Designing a nanobody against a ParE-like toxin

An aspartate sits among lysines on the helical face of this target, the ParE-like toxin domain of a bacterial type II toxin-antitoxin system. Beside that face runs an N-terminal strand with an exposed backbone edge. The binder is a nanobody, and every structure and binding outcome here is a computer prediction, with nothing measured in an experiment.

Target sequence: MNKIIASNHFLKFKKKSPKKLQLEIDNEVKNIINNPEIGELKKGDLKTIRIYKFRYKAQFYLLSYEVKGKTLYLYLVGTHENYYKQLKRYLS

Starting nanobody: QVQLQESGGGLVQPGGSLRLSCSASGSNISSYTMGWYRQALGKQRELVANISDSGITLYIDSVKGRFTISRDNAKNMVYLQMNSLKPEDTAVYFCNAAEDLFGLLGSGSDYWGQGTQVTVSS

Folding the sequences together gives this model.
């Protein structure tokens, strides 16, 4: 892993988040960098996309990403509600 | 403490290229995440690219394939090669040093340069 491409949607969500959540998102991305297969492969239209689930305080968050060669693509981070609808819209 | 000075900005036509340089002094940059941020008139400063102490790069999607960040720790220098420039790339570009590994994703705290203006206009 030697390159990361961060989407506008990922960066905007992070920037709008409280500082402690921003740092938590950063830690979770580090977990993905250290183990790119940690996220669950999505079936169907999204089968090359991995979804990494984490908890921060009482809330679940999802982070969608893809690894192509040595590049990590960060697509979307957000809460569980309507997440897959937003992801499909973003990827379409 | 690290002191940063940007250079290489200017006026360029769409499709053109510029290479920004950042000279660091006061401390060695080898343990820092180094980066470039930009601020267009009337907007908040945004991350453009970062490079970790181990050489991992991060780019925002809108500049991928067009911009390349690099570092030369021996010369205490960081560079941003900007190709295929577009009017939306017009901004003041700031060099940044972050002591924290969280700096790679833009969450670090930091030393900033004074900025160099990049203007992309026909």
């Amino acid at each position: 892993m030697n390159k990361i491409i961060a989407s506008n949607h990922f960066l905007k969500f992070k920037k709008k988040s409280p500082k402690k959540l921003q740092l938590e998102i950063d830690n979770e991305v580090k977990n993905i960098i250290n183990n790119p297969e940690i996220g669950e492969l999505k079936k169907g239209d999204l089968k090359t996309i991995r979804i990494y689930k984490f908890r921060y305080k009482a809330q679940f968050y999802l982070l969608s990403y893809e690894v192509k060669g040595k590049t990590l693509y960060l697509y979307l981070v957000g809460t569980h509600e309507n997440y897959y609808k937003q992801l499909k819209r973003y990827l379409s | 403490q690290v002191q940063l000075q940007e250079s290489g900005g200017g006026l360029v036509q769409p499709g053109g290229s510029l290479r920004l340089s950042c000279s660091a002094s006061g401390s060695n940059i080898s343990s820092y995440t180094m980066g470039w941020y930009r601020q267009a008139l009337g907007k908040q400063r945004e991350l453009v690219a970062n490079i970790s102490d181990s050489g991992i790069t991060l780019y925002i999607d809108s500049v991928k394939g067009r911009f390349t960040i690099s570092r030369d720790n021996a010369k205490n220098m960081v560079y941003l090669q900007m190709n295929s420039l577009k009017p939306e790339d017009t901004a003041v570009y700031f060099c940044n040093a972050a002591e924290d590994l969280f700096g790679l994703l833009g969450s670090g705290s930091d030393y900033w340069g004074q900025g160099t203006q990049v203007t992309v206009s026909s």

Numbering is sequential along each chain and follows no antibody scheme. Residues named here with numbers up to 33 belong to the target, and all higher ones to the binder. At the start, the binder's CDR2 pairs with the target strand from N2 to A6, while CDR3 lies on the helices around that aspartate, D26. A script chooses the swaps. Each mutant is made from, and compared with, the best design so far, called the template.

1. Q: Y59 in CDR2 rests on target K3 and I5 and pairs its backbone with I4 and A6. In CDR3, F102 lies against D26, N27 and K30, L104 grazes I4, and S107 hydrogen bonds to K14, D26 and the K19 backbone. What do Y59D, F102S, L104Q and S107Q do together? A: Predicted affinity decreases sharply, and the starting design remains the template. The mutant has no reliable pose. Losing both aromatic rings may matter, but the swaps cannot be judged separately.

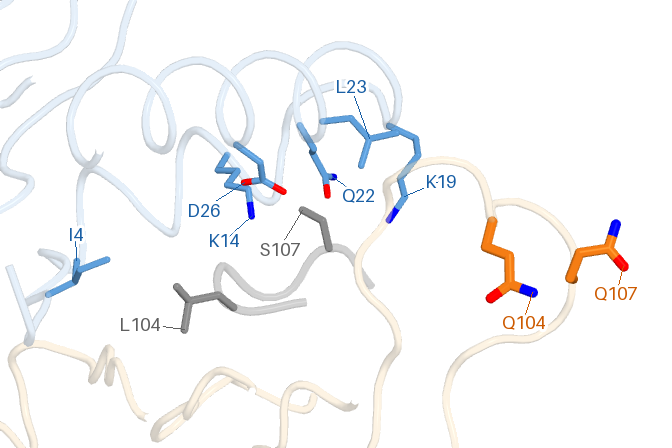
S107Q and L104Q near target I4, K14, K19 and D26, with old side chains in gray, new ones in orange and target residues in blue. Only one of the repeated predictions is pictured each time, with dashes for its possible hydrogen bonds; only those that persist from model to model count as bonds in the text.

2. Q: L58 in CDR2 sits against target I4. How does L58N fare? A: It is predicted to be strongly deleterious and is dropped. The model cannot place this mutant with confidence. Asparagine is close to leucine in size but polar, which suggests that I4 needs a hydrocarbon partner.

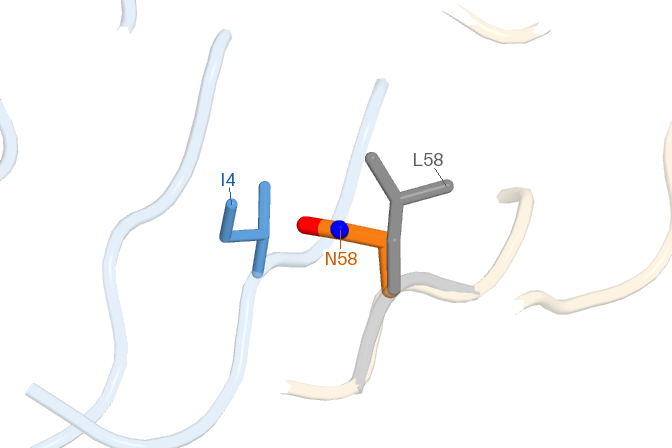
L58N beside target I4.

3. Q: G55 brushes target N2, T57 pairs its backbone with N2 and I4, L58 leans on I4, and L104 just reaches it. What follows from G55A, T57V, L58G and L104I? A: The mutant is predicted to bind far more weakly, so the template stays. No dependable pose emerges. Glycine removes the side chain at 58 and makes a strand floppier, a plausible cause, though the other swaps may contribute.

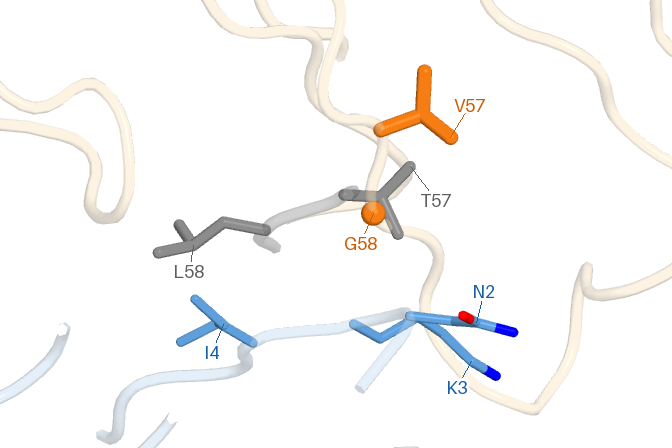
T57V and L58G along target N2, K3 and I4.

4. Q: I56 touches target I4, next to the strand-pairing T57. F102 covers D26, N27 and K30, while L105 contacts D26 and V29 and hydrogen bonds to the K14 backbone or side chain through a main-chain link. What about I56T, T57R, F102Y and L105D? A: The set is predicted to be highly deleterious and is discarded, with its pose unresolved. An aspartate at 105 would put a charge near acidic D26 and nonpolar V29, but that is only one candidate explanation.

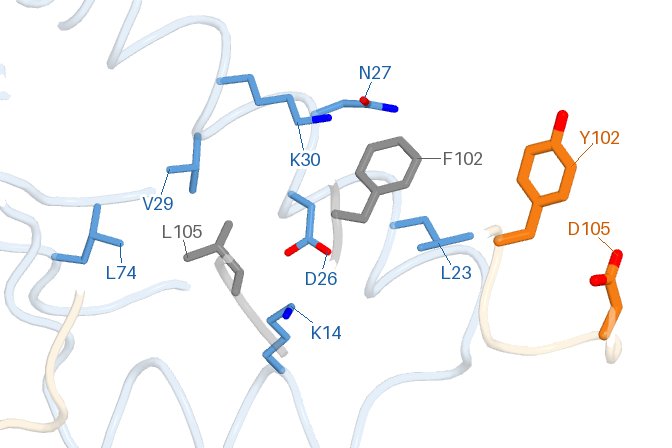
L105D and F102Y near target K14, D26, N27, V29 and K30.

5. Q: I56 meets target I4 at the start of the paired stretch of CDR2. What is the effect of I56Y alone? A: Predicted affinity falls steeply, and isoleucine stays. Without a trustworthy pose, the reason is a guess: a long, flat ring may not fit where a compact, branched side chain does.

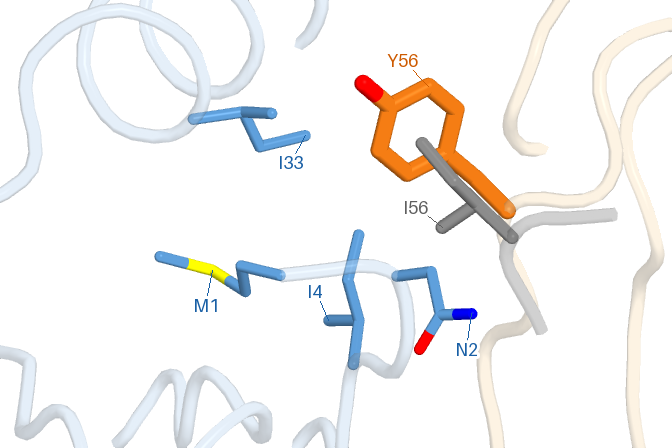
I56Y among target M1, N2, I4 and I33.

6. Q: T57 and L58 lie along the target strand, L101 skims K30, and L105 contacts K14, D26 and V29. How do T57I, L58P, L101I and L105V perform? A: Much weaker binding is predicted, and none is kept. The complex has no convincing arrangement. Proline lacks a backbone NH and distorts strands, so L58P is a natural suspect, although it is not tested alone.

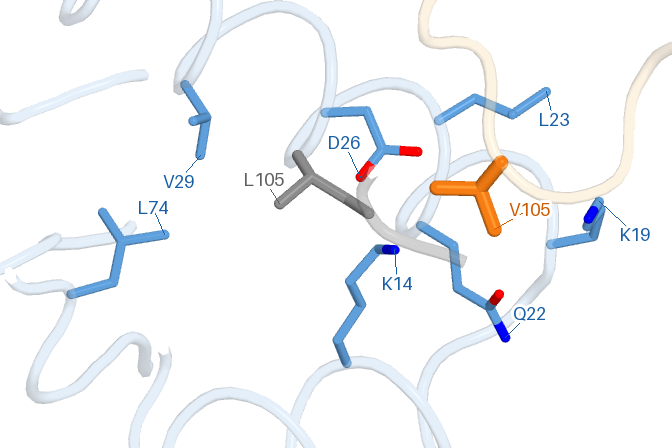
L105V near target K14, D26 and V29.

7. Q: L58 has target I4 as its partner. What happens with the longer amide of L58Q? A: This swap is predicted to be severely deleterious, leaving the template unchanged and giving no firm pose. Asparagine and glutamine differ in reach yet fare alike, which points to a need for leucine's nonpolar surface or its shape.

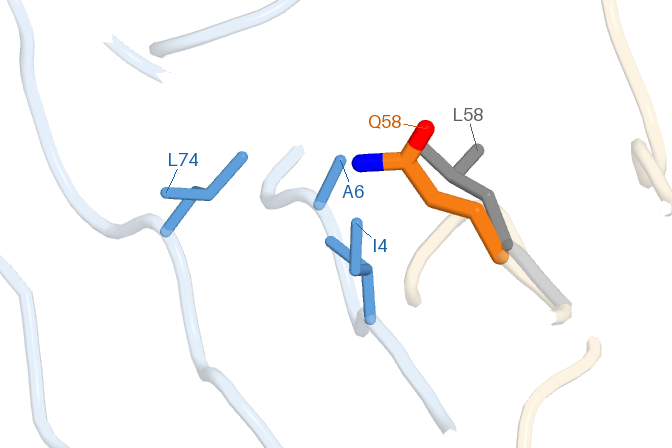
L58Q near target I4 and A6.

8. Q: I56 also lies against target I4. Where does I56S leave the design? A: It is predicted to bind much more weakly and is set aside, with no settled pose. Serine probably offers I4 too little hydrocarbon. Taken with the tyrosine result, this suggests that position 56 is particular about both size and chemistry.

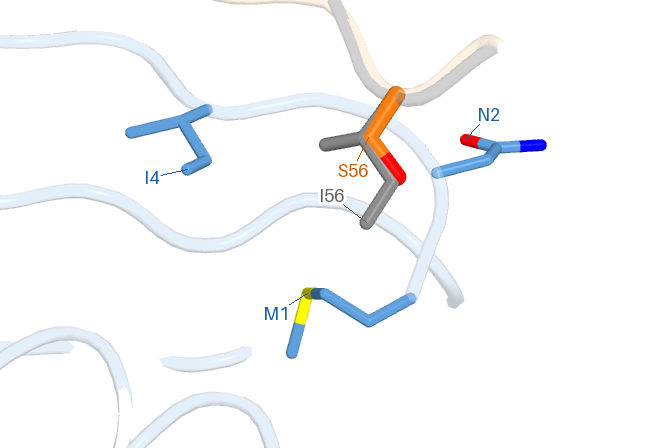
I56S beside target M1, N2 and I4.

9. Q: I56 contacts target I4, L101 lightly touches K30, L105 meets K14, D26 and V29, and S107 hydrogen bonds to K14, K19 and D26. What comes of I56V, L101Y, L105I and S107E? A: Predicted affinity decreases greatly, so the template holds. The pose is too uncertain to read. Glutamate at 107 might be repelled by D26, and even the conservative swaps alter shape, but no single cause can be picked out.

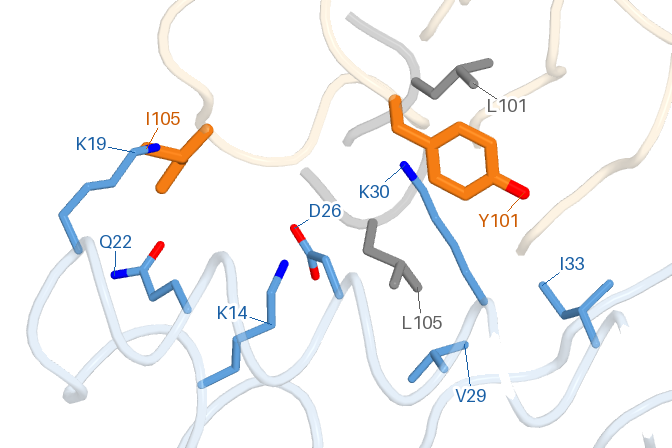
L101Y and L105I near target K14, D26, V29, K30 and I33.

10. Q: The ring of F102 lies across target D26, N27 and K30. What does F102D do? A: It is predicted to be beneficial, and this mutant becomes the template. D102 forms a salt bridge with K30, although it also sits close to the like charge of D26. The attraction presumably outweighs the repulsion on this polar stretch of helix.

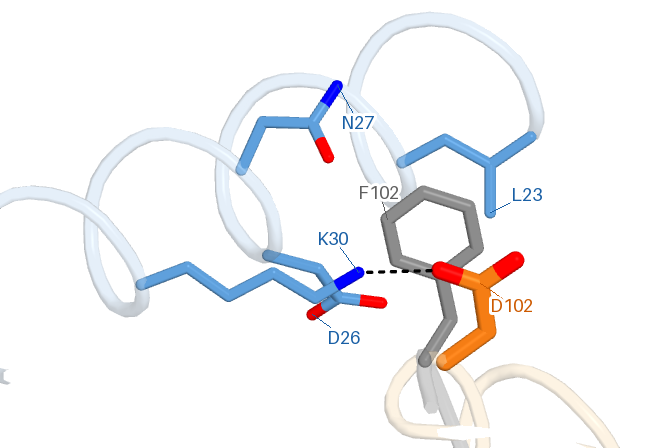
F102D near target L23, D26, N27 and K30.

11. Q: D102 now pairs with target K30 and lies near D26. How does D102L compare? A: Predicted affinity decreases, and D102 is retained. The leucine rests on D26, the salt bridge is gone, and neighbouring L101 loses the contact it makes with K30 in the template. In this loop, leucine seems to find too little nonpolar surface to make up for those losses.

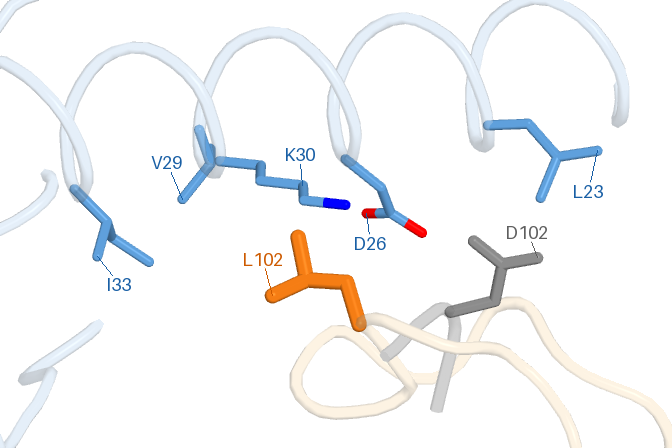
D102L near target D26, V29, K30 and I33.

12. Q: E99 in CDR3 has no lasting contact with the target, and L101 rests on K30. What results from E99R with L101D? A: The mutant is predicted to bind more tightly and takes over as the template, carrying both swaps along with D102. Neither R99 nor D101 touches the target steadily, so the contacts do not explain the gain, and neither swap can claim it alone.

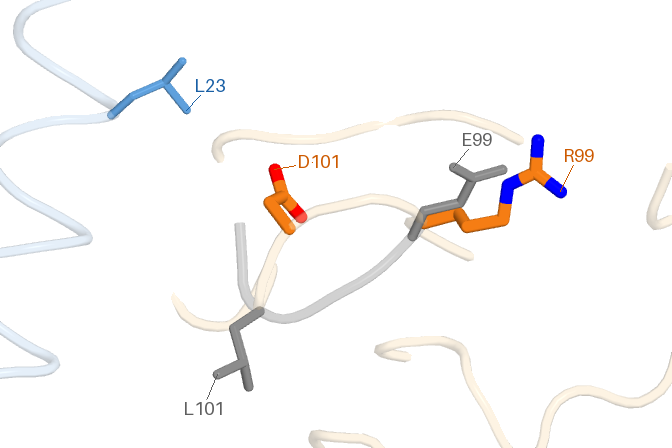
L101D and E99R, with target L23.

13. Q: D101 and D110 make no steady target contact, D102 bridges to K30 near D26, and L104 grazes I4. What do D101F, D102L, L104D and D110G do as a group? A: Predicted affinity increases, and all are carried into the new template. F101 packs against D26, K30 and I33, and L102 against F10, K14, D26 and V29. Both also make backbone hydrogen bonds to D26, while D104 and G110 have no steady partner. Elsewhere, L47 gains contact with L11, I56 with I33 and L58 with A6. I60 lets go of L11, D61 stops packing on I5, and L105 loses its hydrogen bond to K14. CDR3 appears to reseat itself, letting L102 reach a nonpolar patch that it misses in mutant 11. The credit belongs to the combination.

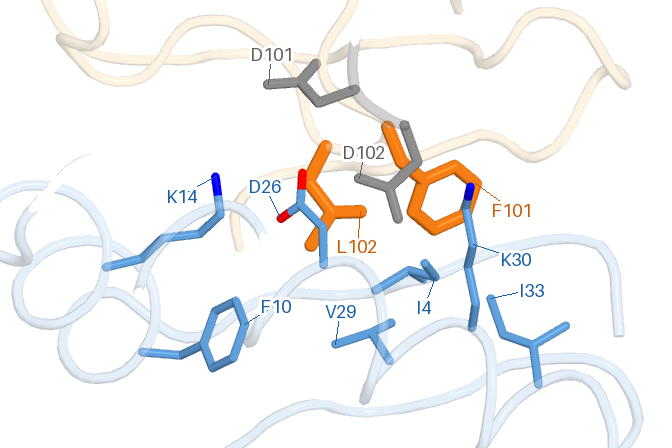
D102L and D101F against target F10, K14, D26, V29, K30 and I33.

14. Q: F101 and L102 span the target helices from F10 to I33, G103 brushes K14, and L105 now lies on K14 and K15. What is the outcome of F101G, L102I, G103E and L105A? A: The set is predicted to be very deleterious and is not adopted. No credible pose is found. Trimming 101 and 105 removes much packing surface, and replacing G103 may restrict the loop, though their shares are unknown.

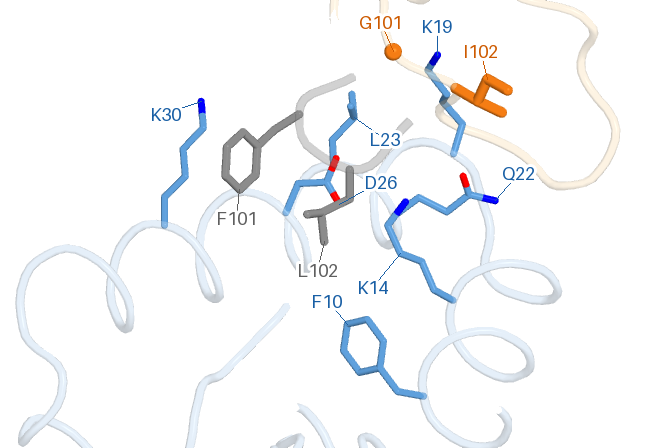
L102I and F101G near target F10, K14, D26 and K30.

15. Q: I56 touches target I4 and I33, T57 pairs with the strand, L58 touches I4 and A6, and L102 sits among F10, K14, D26 and V29. How do I56G, T57S, L58F and L102Y turn out? A: The mutant is predicted to bind far more weakly, and the template stands. Its placement is uncertain. Glycine may leave a gap while the new rings crowd spaces that fit leucine, but these effects are not separated.

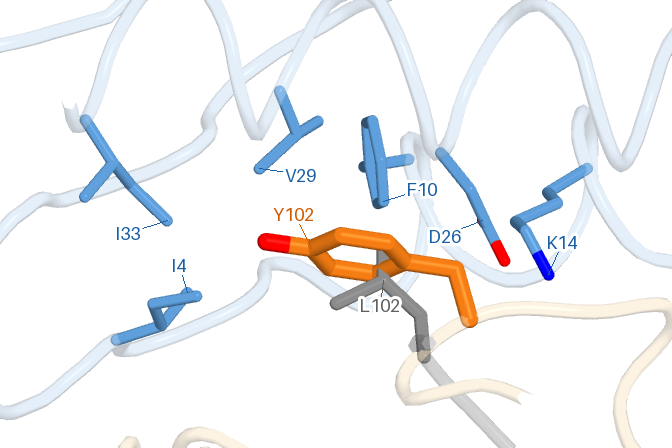
L102Y near target F10, K14, D26 and V29.

16. Q: T57 and Y59 pair with the target strand, Y59 also covers K3 and I5, L102 reaches F10 and V29, and S107 rests on K19. What about T57A, Y59G, L102Q and S107R? A: A large drop in affinity is predicted, so the swaps are left behind. There is no clear pose to inspect. Possible causes include a loosened strand, an amide in the nonpolar patch and a positive charge beside K19.

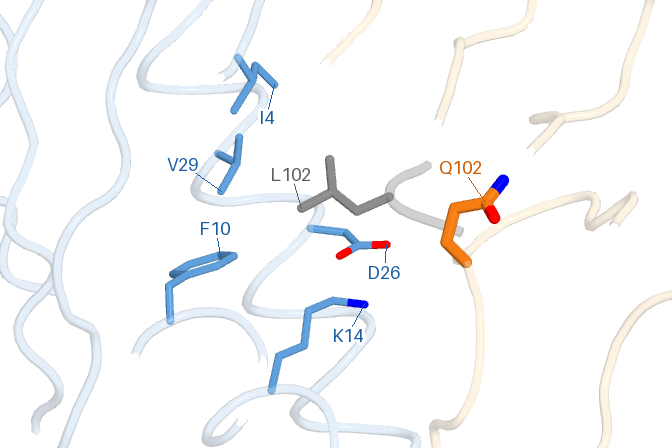
L102Q near target F10, K14, D26 and V29.

17. Q: S107 lies against target K19. What does S107F change? A: It is predicted to be roughly neutral, and the template keeps its serine. F107 makes no steady contact with the target, which suggests that the K19 contact contributes little in this design.

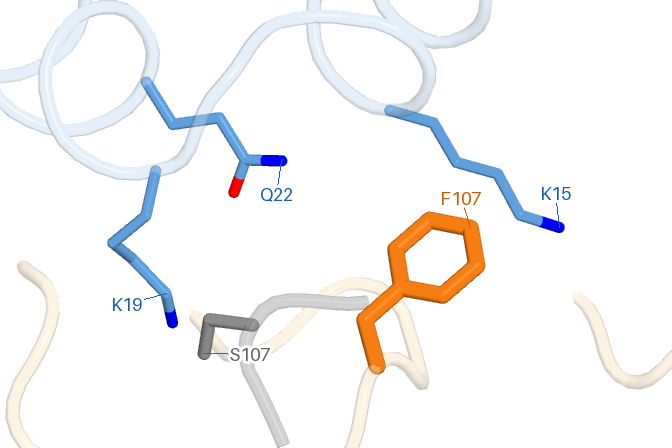
S107F near target K15, K19 and Q22.

The best design overall is mutant 13. It differs from the start by E99R, L101F, F102L, L104D and D110G, all in CDR3. It is predicted to bind far more tightly than the starting nanobody, and its interface is modelled with confidence.

Final nanobody: QVQLQESGGGLVQPGGSLRLSCSASGSNISSYTMGWYRQALGKQRELVANISDSGITLYIDSVKGRFTISRDNAKNMVYLQMNSLKPEDTAVYFCNAARDFLGDLGSGSGYWGQGTQVTVSS

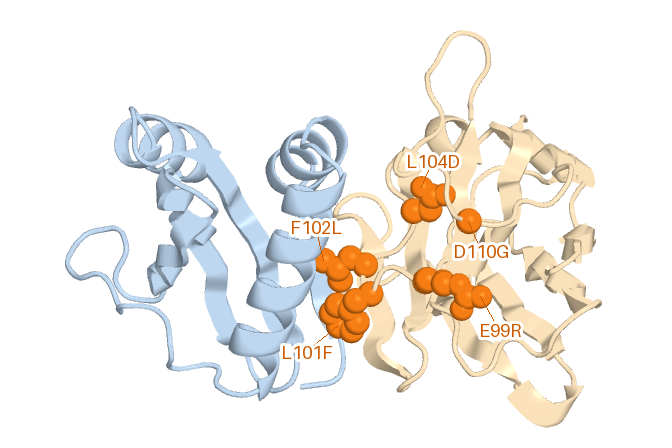
The whole final complex, with the target in pale blue, the binder in pale orange and the side chains that differ from the start as orange spheres.

What does this target want from a binder? Along its N-terminal strand, the predictions favor backbone pairing through T57 and Y59, with aliphatic side chains beside it: I56 against target I4 and I33, and L58 against I4 and A6. Y59 covers K3 and I5, and framework residues L47 and K64 add contacts with L11 and I5. Serine or tyrosine at 56 and either amide at 58 should be avoided, since each alone is predicted to weaken binding greatly. Positions 57 and 59 change only in combinations, so their side-chain needs are less certain.

On the helices, the predictions favor a CDR3 that hydrogen bonds to D26 through backbone links and packs hydrophobic side chains around it. That means an aromatic at 101 toward K30 and I33, leucine at 102 toward F10 and V29, and leucine at 105 along K14 and K15. Acidic residues can pair with the lysines even near D26, as D100 does with K19 in the final design, while 107 accepts serine or phenylalanine. The preference at 102 depends on the rest of the loop: aspartate beats leucine in one setting, yet leucine belongs to the best combination.